Sequence changes in a nanobody against a Nif11-like leader peptide

The target is a Nif11-like leader peptide family RiPP precursor from Cyanobium; leader peptides of this kind are recognised by the enzymes that modify the precursor. The sequence used may be one domain of the full protein.

Target sequence: MNLDKSWVRLPSSPSGNRPSEFFIAFIKLIEKDEELQSKIKVAEDHEQIIDIAESAGFTFSCLELRTYSSDLSAHYFPWATKGNEFRRNFFKRKE

The binder is a nanobody of 113 residues, numbered here sequentially along the chain.

Starting design: EVQLVESGGGVVQPGGSLRLSCVASRITEPIEVTAWYRQTPGNQRDWLATILLSGSASYADSVKGRFTVSRDNAKNTVYLQMNSLRPEDTALYYCRDVEGDYWGQGTLVTVSS

This is the structural model for those sequences.
């Protein structure tokens, strides 16, 4: 397994599931795309990240993004240097 | 430098079908992520579908159930099968090597009676 700047380590799941191919492909694209990194860094909530990904051709759910967000620690993730309250609010559904 | 050429566009009646092709050349490795977009005058390109080298595919809600993306790795070709076409599907259709950020020239699809 190659080292990946987006991941602290290979994600694991209690159910034996792994991230979808589209989620992994999006994360790999971010690693090498500075313009995309800049858009993600300034995202205000999870919906903006999902929209950014969809425009780039990748789909995944909020649940998937939230599930693996704790494994995504690169500096360009909005939650990477923040506490749990920030992360919780970032993934909160908006009404 | 990757070169992508779309083909298969044309004029079709509502409810009809078309199959678009995207042929890749000047590649040293297979394209990992290929996507289809469309564009109408004065608008940004809208994402439609993505296919991975594995064959896994994903679709925008606006085309899900009507469009199918597929690939033939031996020919370095990706297809977009468009069924149940509507006048609002009229657009210039592009394929894209997402990781390399290469685009084809586009192929025009016109849906009209």
């Amino acid at each position: 397994m190659n080292l990946d700047k987006s991941w602290v380590r290979l994600p694991s799941s209690p159910s034996g599931n792994r991230p979808s191919e589209f989620f992994i492909a999006f994360i790999k694209l971010i690693e090498k795309d500075e313009e995309l990194q800049s858009k993600i860094k300034v995202a205000e909530d999870h919906e903006q990240i999902i929209d950014i990904a969809e425009s780039a051709g990748f789909t995944f759910s909020c649940l998937e993004l939230r599930t693996y967000s704790s494994d995504l620690s690169a500096h360009y993730f909005p939650w990477a240097t923040k506490g749990n309250e920030f992360r919780r609010n970032f993934f909160k559904r908006k009404e | 430098e990757v070169q992508l050429v779309e083909s298969g566009g044309g004029v079709v009646q509502p409810g009809g079908s078309l199959r678009l092709s995207c042929v890749a050349s000047r590649i040293t490795e297979p394209i990992e992520v290929t996507a289809w977009y469309r564009q109408t005058p004065g608008n940004q390109r809208d994402w439609l579908a993505t296919i991975l080298l594995s064959g896994s595919a994903s679709y925008a809600d606006s085309v899900k159930g009507r469009f199918t993306v597929s690939r033939d790795n031996a020919k370095n070709t990706v297809y977009l099968q468009m069924n149940s076409l509507r006048p609002e599907d009229t657009a210039l259709y592009y394929c894209r090597d997402v990781e390399g950020d290469y685009w084809g020239q586009g192929t025009l699809v016109t849906v009209s009676s």

The site on the target combines helical residues (Glu21, Phe22, Ala25, Lys28, Leu29, Lys32, Glu54, Ser55 and Ala56) with a loop formed by Gly57, Phe58 and Thr59. It therefore offers two exposed aromatic rings, a patch of lysines and some acidic and backbone polar groups. In the starting design, CDR2 covers Glu21 and Phe22: Leu52 packs against both, Ser54 and Ser56 hydrogen-bond to Glu21, and Thr50 hydrogen-bonds through its side chain to the backbone of Gly57. Val33 in CDR1 and Val98 in CDR3 lie against Phe58, while Glu99 in CDR3 forms a salt bridge with Lys32. The framework residues Tyr37 and Trp47 reach the Ser55 backbone and the Glu54 to Thr59 stretch. All structures and binding outcomes below are computed estimates, not measurements, and would need experimental confirmation.

The first candidate carries two mutations, Ser54 to Thr in CDR2 and Val98 to Ala in CDR3. I would call the pair a loser for binding the target, predicted to be far worse than the starting design, which remains the best design so far. Ser54 hydrogen-bonds to the target's Glu21 and Val98 packs against its Phe58; with both changed, the binder can no longer be placed with confidence. Alanine offers less nonpolar surface to Phe58, which may contribute, but the two effects cannot be separated.

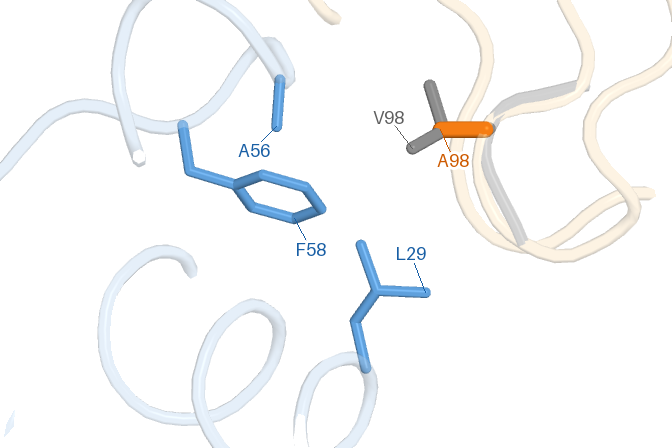
Close-up of Val98 to Ala, with the old side chain in gray, the new one in orange and target residues Leu29, Ala56 and Phe58 in blue. Each close-up shows one of several predicted models, with close polar atoms joined by dashes; some don't hold up in repeat predictions, and the text doesn't count them.

The second candidate changes two neighbours in CDR3, Val98 to Ile and Glu99 to Tyr. Set against the best design so far, the pair is predicted to be better, and it is carried forward. Ile98 keeps the contact with Phe58 and adds Leu29. Tyr99 gives up the salt bridge with Lys32 but packs on Ala25, Lys28 and Leu29 and hydrogen-bonds to the Ala25 backbone. Elsewhere, the binder's Glu32 gains a salt bridge with Lys28, while Ser58 loses its hydrogen bond to Thr59. The broader nonpolar contact probably outweighs the lost charge pair, though the share of each mutation is unknown.

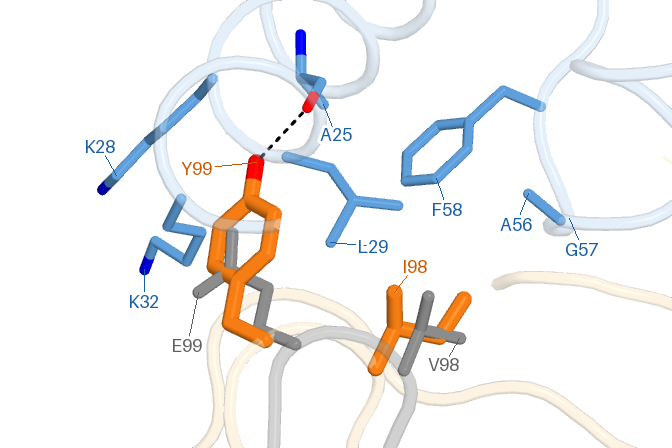
Close-up of Glu99 to Tyr and Val98 to Ile, with target residues Ala25, Lys28, Leu29, Lys32, Ala56, Gly57 and Phe58.

The third candidate makes two small cuts in CDR2, Thr50 to Ser and Ser54 to Ala. As far as binding the target goes, the pair is predicted to be neutral, and the best design so far is kept. Ser50 still packs on Phe22 and still hydrogen-bonds to the Gly57 backbone, presumably because serine retains the hydroxyl. Ala54 loses the hydrogen bond to Glu21 and keeps only a marginal contact there. Ser58 regains its bond to Thr59, and Ser56 loses its packing on Phe22.

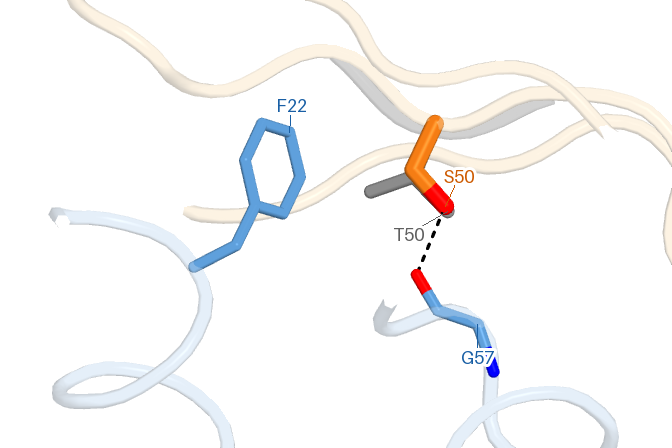
Close-up of Thr50 to Ser, with target residues Phe22 and Gly57.

The fourth candidate enlarges two CDR2 side chains, Leu52 to Tyr and Ser54 to Arg. I would call this a loser for binding the target, with a large predicted drop, so the best design so far stands. Leu52 packs on Glu21 and Phe22, and Ser54 hydrogen-bonds to Glu21; neither contact survives in a reliable pose. The likely difficulty is bulk, since both replacements are much larger than the residues they displace, even though arginine's charge could in principle suit Glu21.

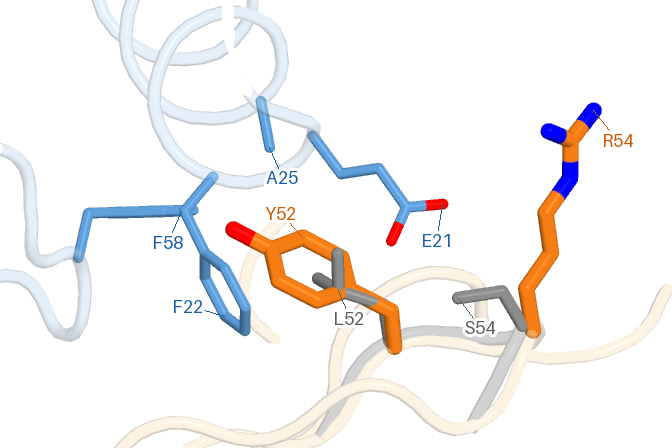
Close-up of Leu52 to Tyr and Ser54 to Arg, the variant laid onto the earlier design's pose, with target residues Glu21, Phe22, Ala25 and Phe58.

The fifth candidate pairs Leu52 to Gly in CDR2 with Ile98 to Leu in CDR3. Measured against the best design so far, it is predicted to be far worse and is not adopted. Glycine has no side chain with which to replace leucine's packing on Glu21 and Phe22, a plausible cause of the loss. Leu98 is as nonpolar as the isoleucine that touches Leu29 and Phe58, but differs in shape; whether that matters cannot be told from this pair.

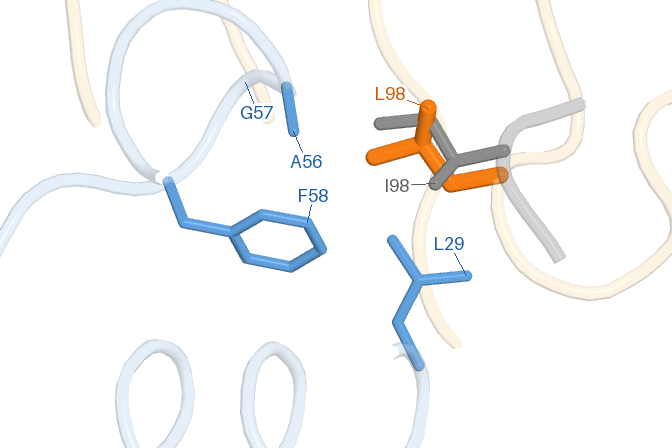
Close-up of Ile98 to Leu, with target residues Leu29, Ala56, Gly57 and Phe58.

The sixth candidate mutates Glu29 to Val in CDR1 and Ala57 to Thr in CDR2. As far as binding the target goes, the combination is predicted to be beneficial, and it becomes the best design so far. The direct contacts explain little: residue 29 has no steady contact with the target before or after, and residue 57 only grazes Phe22 in both forms. The one recorded gain is elsewhere, where Tyr99 now also packs on Lys32. An indirect effect is possible, but neither mutation can be credited alone.

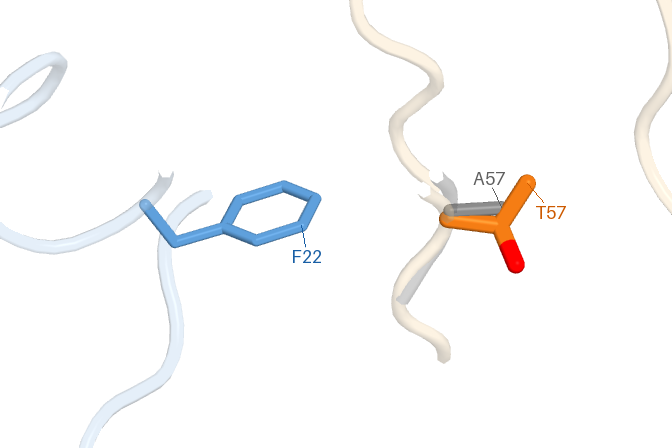
Close-up of Ala57 to Thr, with target residue Phe22.

The seventh candidate combines Leu52 to Lys and Ser58 to Thr, both in CDR2. I would call it a loser for binding the target, far behind the best design so far in the prediction, which is retained. Leu52 packs on Glu21 and Phe22, and Ser58 on Phe22 and Thr59; the new pair yields no dependable placement. Lysine could attract Glu21, but it puts a charge where a nonpolar side chain meets Phe22, which may be the greater cost. The part played by Thr58 remains unclear.

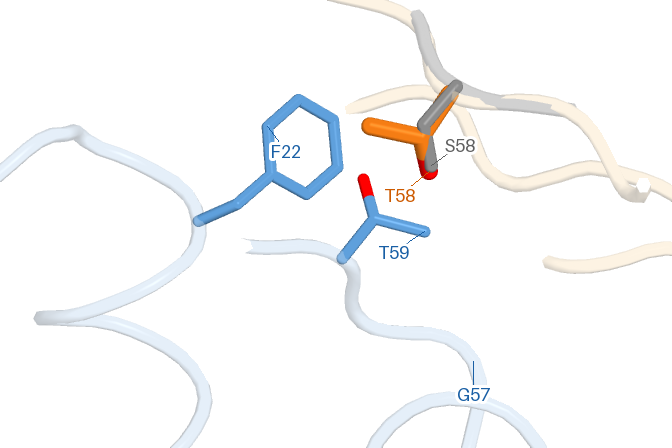
Close-up of Ser58 to Thr, the variant laid onto the earlier design's pose, with target residues Phe22, Gly57 and Thr59.

The eighth candidate joins Glu32 to Asp in CDR1 with Thr50 to Ile in CDR2. Compared with the best design so far, it is predicted to be far worse, and it is set aside. Glu32 holds a salt bridge with Lys28; aspartate keeps the charge on a shorter side chain. Thr50 packs on Phe22 and hydrogen-bonds to the Gly57 backbone, and isoleucine has no hydroxyl to maintain that bond. Either change could weaken the interface, and the model offers no trustworthy pose to decide between them.

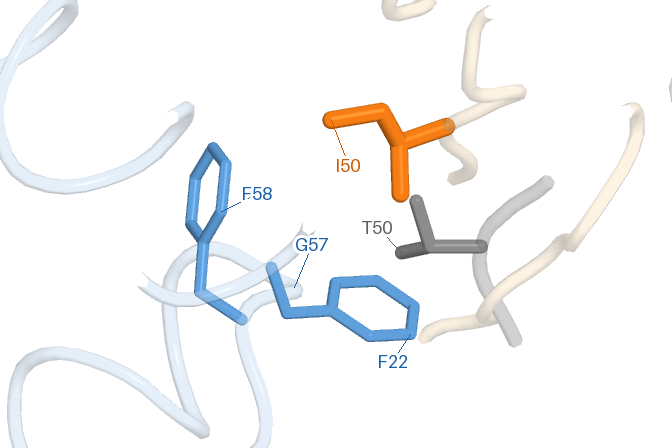
Close-up of Thr50 to Ile, with target residues Phe22, Gly57 and Phe58.

The ninth candidate carries Val33 to Thr in CDR1 and Tyr99 to Arg in CDR3. As far as binding the target goes, the pair is predicted to be strongly detrimental, and the best design so far is unchanged. Val33 packs on Phe58, while Tyr99 covers Ala25, Lys28, Leu29 and Lys32 and bonds to the Ala25 backbone. Arginine replaces that aromatic surface with a positive charge beside two lysines, so repulsion is a reasonable inference, although Thr33 may also contribute.

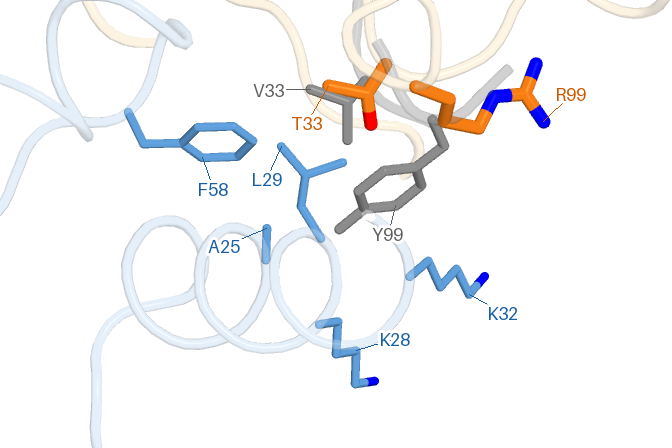
Close-up of Tyr99 to Arg and Val33 to Thr, with target residues Ala25, Lys28, Leu29, Lys32 and Phe58.

The tenth candidate places two arginines in CDR2, Thr50 to Arg and Ser58 to Arg. I would call the double mutation a loser for binding the target, with a predicted decline that is again large; the best design so far is kept. Thr50 and Ser58 are compact residues that both pack on Phe22, with Thr50 also bonded to the Gly57 backbone and Ser58 touching Thr59. Two long, charged side chains are probably too bulky for these positions, and the modelled complex loses its definition.

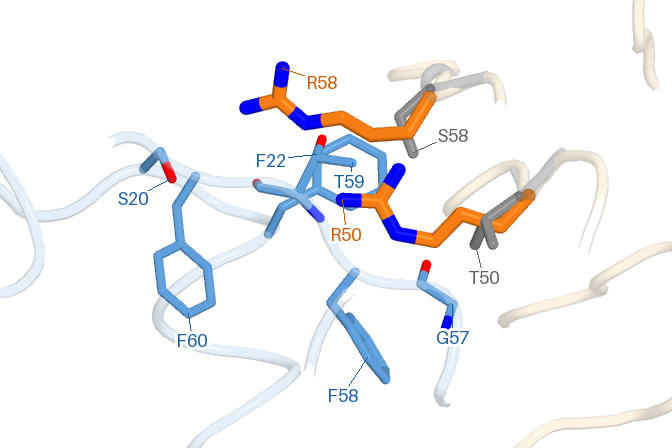
Close-up of Ser58 to Arg and Thr50 to Arg, the variant laid onto the earlier design's pose, with target residues Ser20, Phe22, Gly57, Phe58, Thr59 and Phe60.

The eleventh candidate changes Ile98 to Val and Asp101 to Asn, both in CDR3. Judged against the best design so far, it is predicted to be better and is carried forward. Val98 keeps the packing on Leu29 and Phe58, so the slightly smaller side chain still suits this nonpolar spot. Residue 101 has no steady target contact in either form. Tyr37 gains a hydrogen bond to the Ala56 backbone, while Ser56 loses its packing on Phe22. These shifts do not show which mutation is responsible.

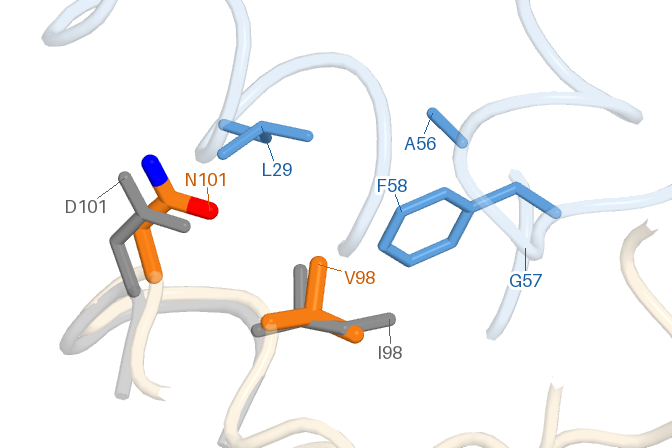
Close-up of Ile98 to Val and Asp101 to Asn, with target residues Leu29, Ala56, Gly57 and Phe58.

The twelfth candidate combines Glu32 to Ile in CDR1 with Leu52 to Lys in CDR2. As far as binding the target goes, the pair is predicted to be severely detrimental, so the best design so far remains in place. Isoleucine cannot form the salt bridge that Glu32 makes with Lys28, and Lys52 again replaces the leucine packed on Glu21 and Phe22. Both substitutions plausibly cost binding, but no confident arrangement remains from which to apportion the loss.

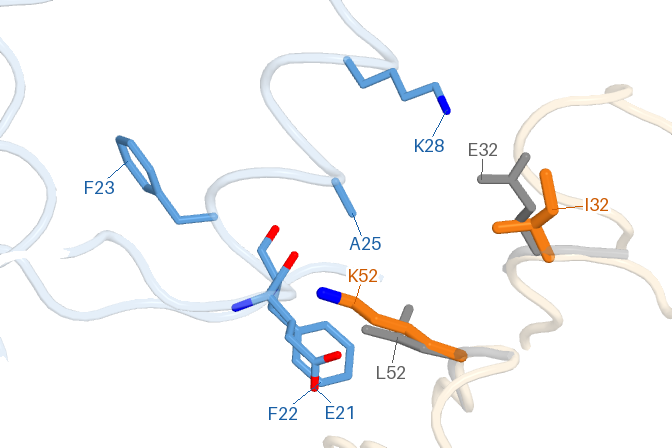
Close-up of Glu32 to Ile and Leu52 to Lys, the variant laid onto the earlier design's pose, with target residues Glu21, Phe22, Phe23, Ala25 and Lys28.

The thirteenth candidate introduces Ser56 to Trp in CDR2 and Tyr99 to Asp in CDR3. I would call it a loser for binding the target, predicted to fall far below the best design so far, which is retained. Ser56 hydrogen-bonds to Glu21, and Tyr99 packs on Ala25, Lys28 and Leu29 while bonding to the Ala25 backbone. Aspartate's charge should be compatible with the nearby lysines, but it lacks the aromatic surface, which may matter more. Trp56, far larger than serine, is an equally possible cause.

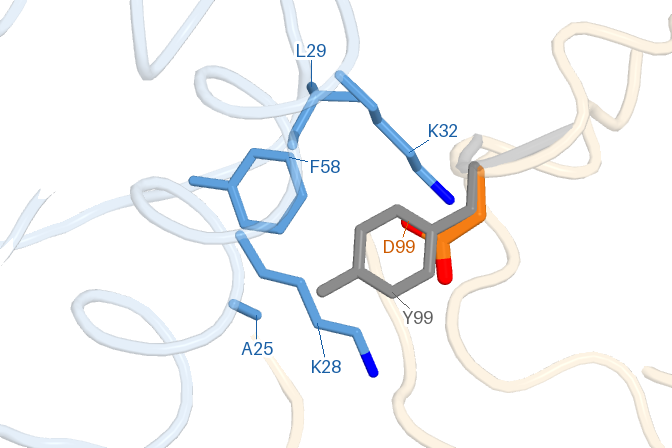
Close-up of Tyr99 to Asp, the variant laid onto the earlier design's pose, with target residues Ala25, Lys28, Leu29, Lys32 and Phe58.

The fourteenth candidate makes two CDR2 positions larger and more nonpolar, Leu52 to Trp and Ser58 to Leu. Relative to the best design so far, the pair is predicted to be far worse and is rejected. Leu52 packs on Glu21 and Phe22; Ser58 packs on Phe22 and hydrogen-bonds to Thr59, a bond that leucine's side chain cannot make. Added nonpolar surface evidently does not rescue the modelled interface, perhaps because there is too little room for it.

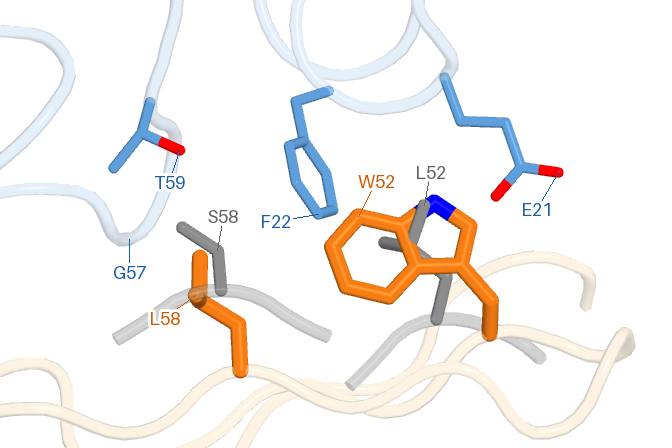
Close-up of Leu52 to Trp and Ser58 to Leu, with target residues Glu21, Phe22, Gly57 and Thr59.

The fifteenth candidate puts two adjacent prolines into CDR1, Glu32 to Pro and Val33 to Pro. As far as binding the target goes, this is predicted to be heavily detrimental, and the best design so far is not replaced. Glu32's salt bridge with Lys28 and Val33's packing on Phe58 both disappear, with no steady contact from either proline. Proline carries no charge for Lys28, and its rigidity may also disturb the loop.

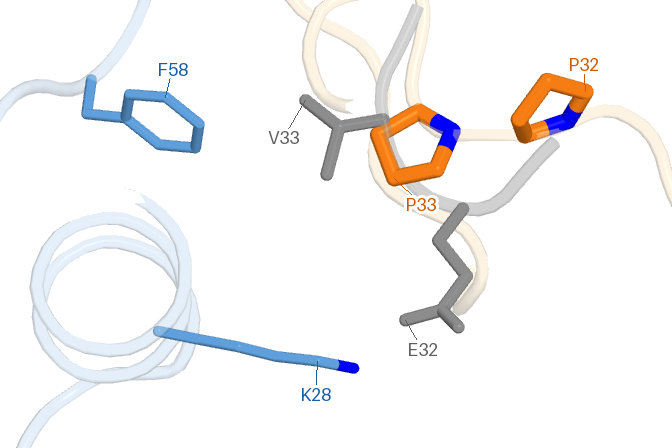
Close-up of Glu32 to Pro and Val33 to Pro, with target residues Lys28 and Phe58.

The sixteenth candidate changes Thr57 to Ile in CDR2 and Tyr99 to Phe in CDR3. I would call the pair neutral for binding the target in this prediction, and the best design so far is kept. Phe99 retains the packing on Ala25, Lys28 and Leu29 but loses the hydrogen bond to the Ala25 backbone, as expected without the hydroxyl. Ile57 still only brushes Phe22, and Ser56 recovers its packing there. The ring therefore seems to matter more than the hydroxyl, unless the other changes mask a cost.

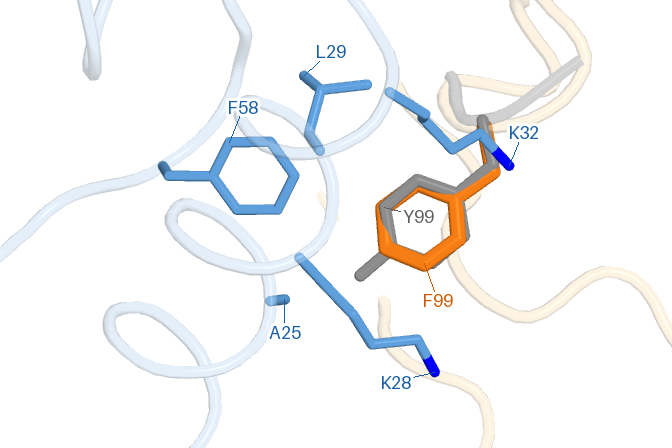
Close-up of Tyr99 to Phe, with target residues Ala25, Lys28, Leu29, Lys32 and Phe58.

The overall best is thus the eleventh candidate, predicted to be far better than the starting design. It differs from it by Glu29 to Val, Ala57 to Thr, Glu99 to Tyr and Asp101 to Asn; position 98 has returned to valine.

Final design: EVQLVESGGGVVQPGGSLRLSCVASRITVPIEVTAWYRQTPGNQRDWLATILLSGSTSYADSVKGRFTVSRDNAKNTVYLQMNSLRPEDTALYYCRDVYGNYWGQGTLVTVSS

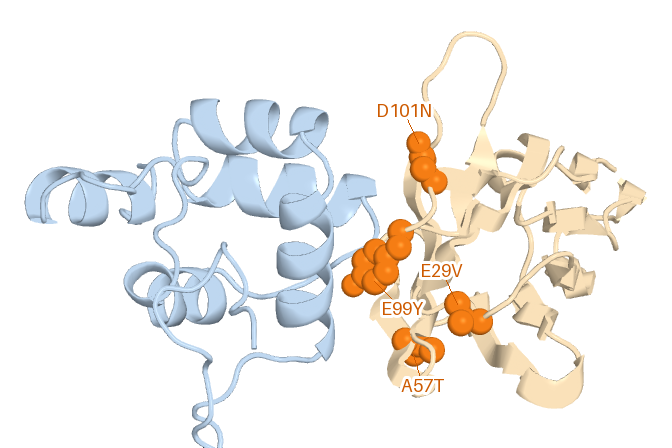
The whole final complex, with the target in pale blue, the binder in pale orange and the side chains that differ from the start as orange spheres.

Taken together, the predictions favor a binder that meets this target with a compact CDR2, an aromatic residue in CDR3 and a few well-placed polar groups. Position 99 favors an aromatic side chain over Ala25, Lys28 and Leu29; tyrosine and phenylalanine are both tolerated, whereas arginine and aspartate appear only in candidates that fail. Position 98 accepts valine or isoleucine against Leu29 and Phe58, while alanine and leucine are doubtful. Position 52 is best left as leucine: glycine, lysine, tyrosine and tryptophan all accompany large predicted losses, although never alone. Position 50 favors a small hydroxyl residue, threonine or serine, facing Phe22 and the Gly57 backbone.

Other positions call for more caution, because their mutations are always paired. Serine is the safest choice at 58, and glutamate at 32, where it can engage Lys28. Valine at 33 suits Phe58, and a small residue at 54 seems sufficient, since alanine is tolerated there. Bulky or charged replacements within CDR2, and prolines in CDR1, are best avoided. Finally, the gains involving positions 29, 57 and 101 show that residues with little or no direct contact may still matter, for reasons the contacts do not reveal.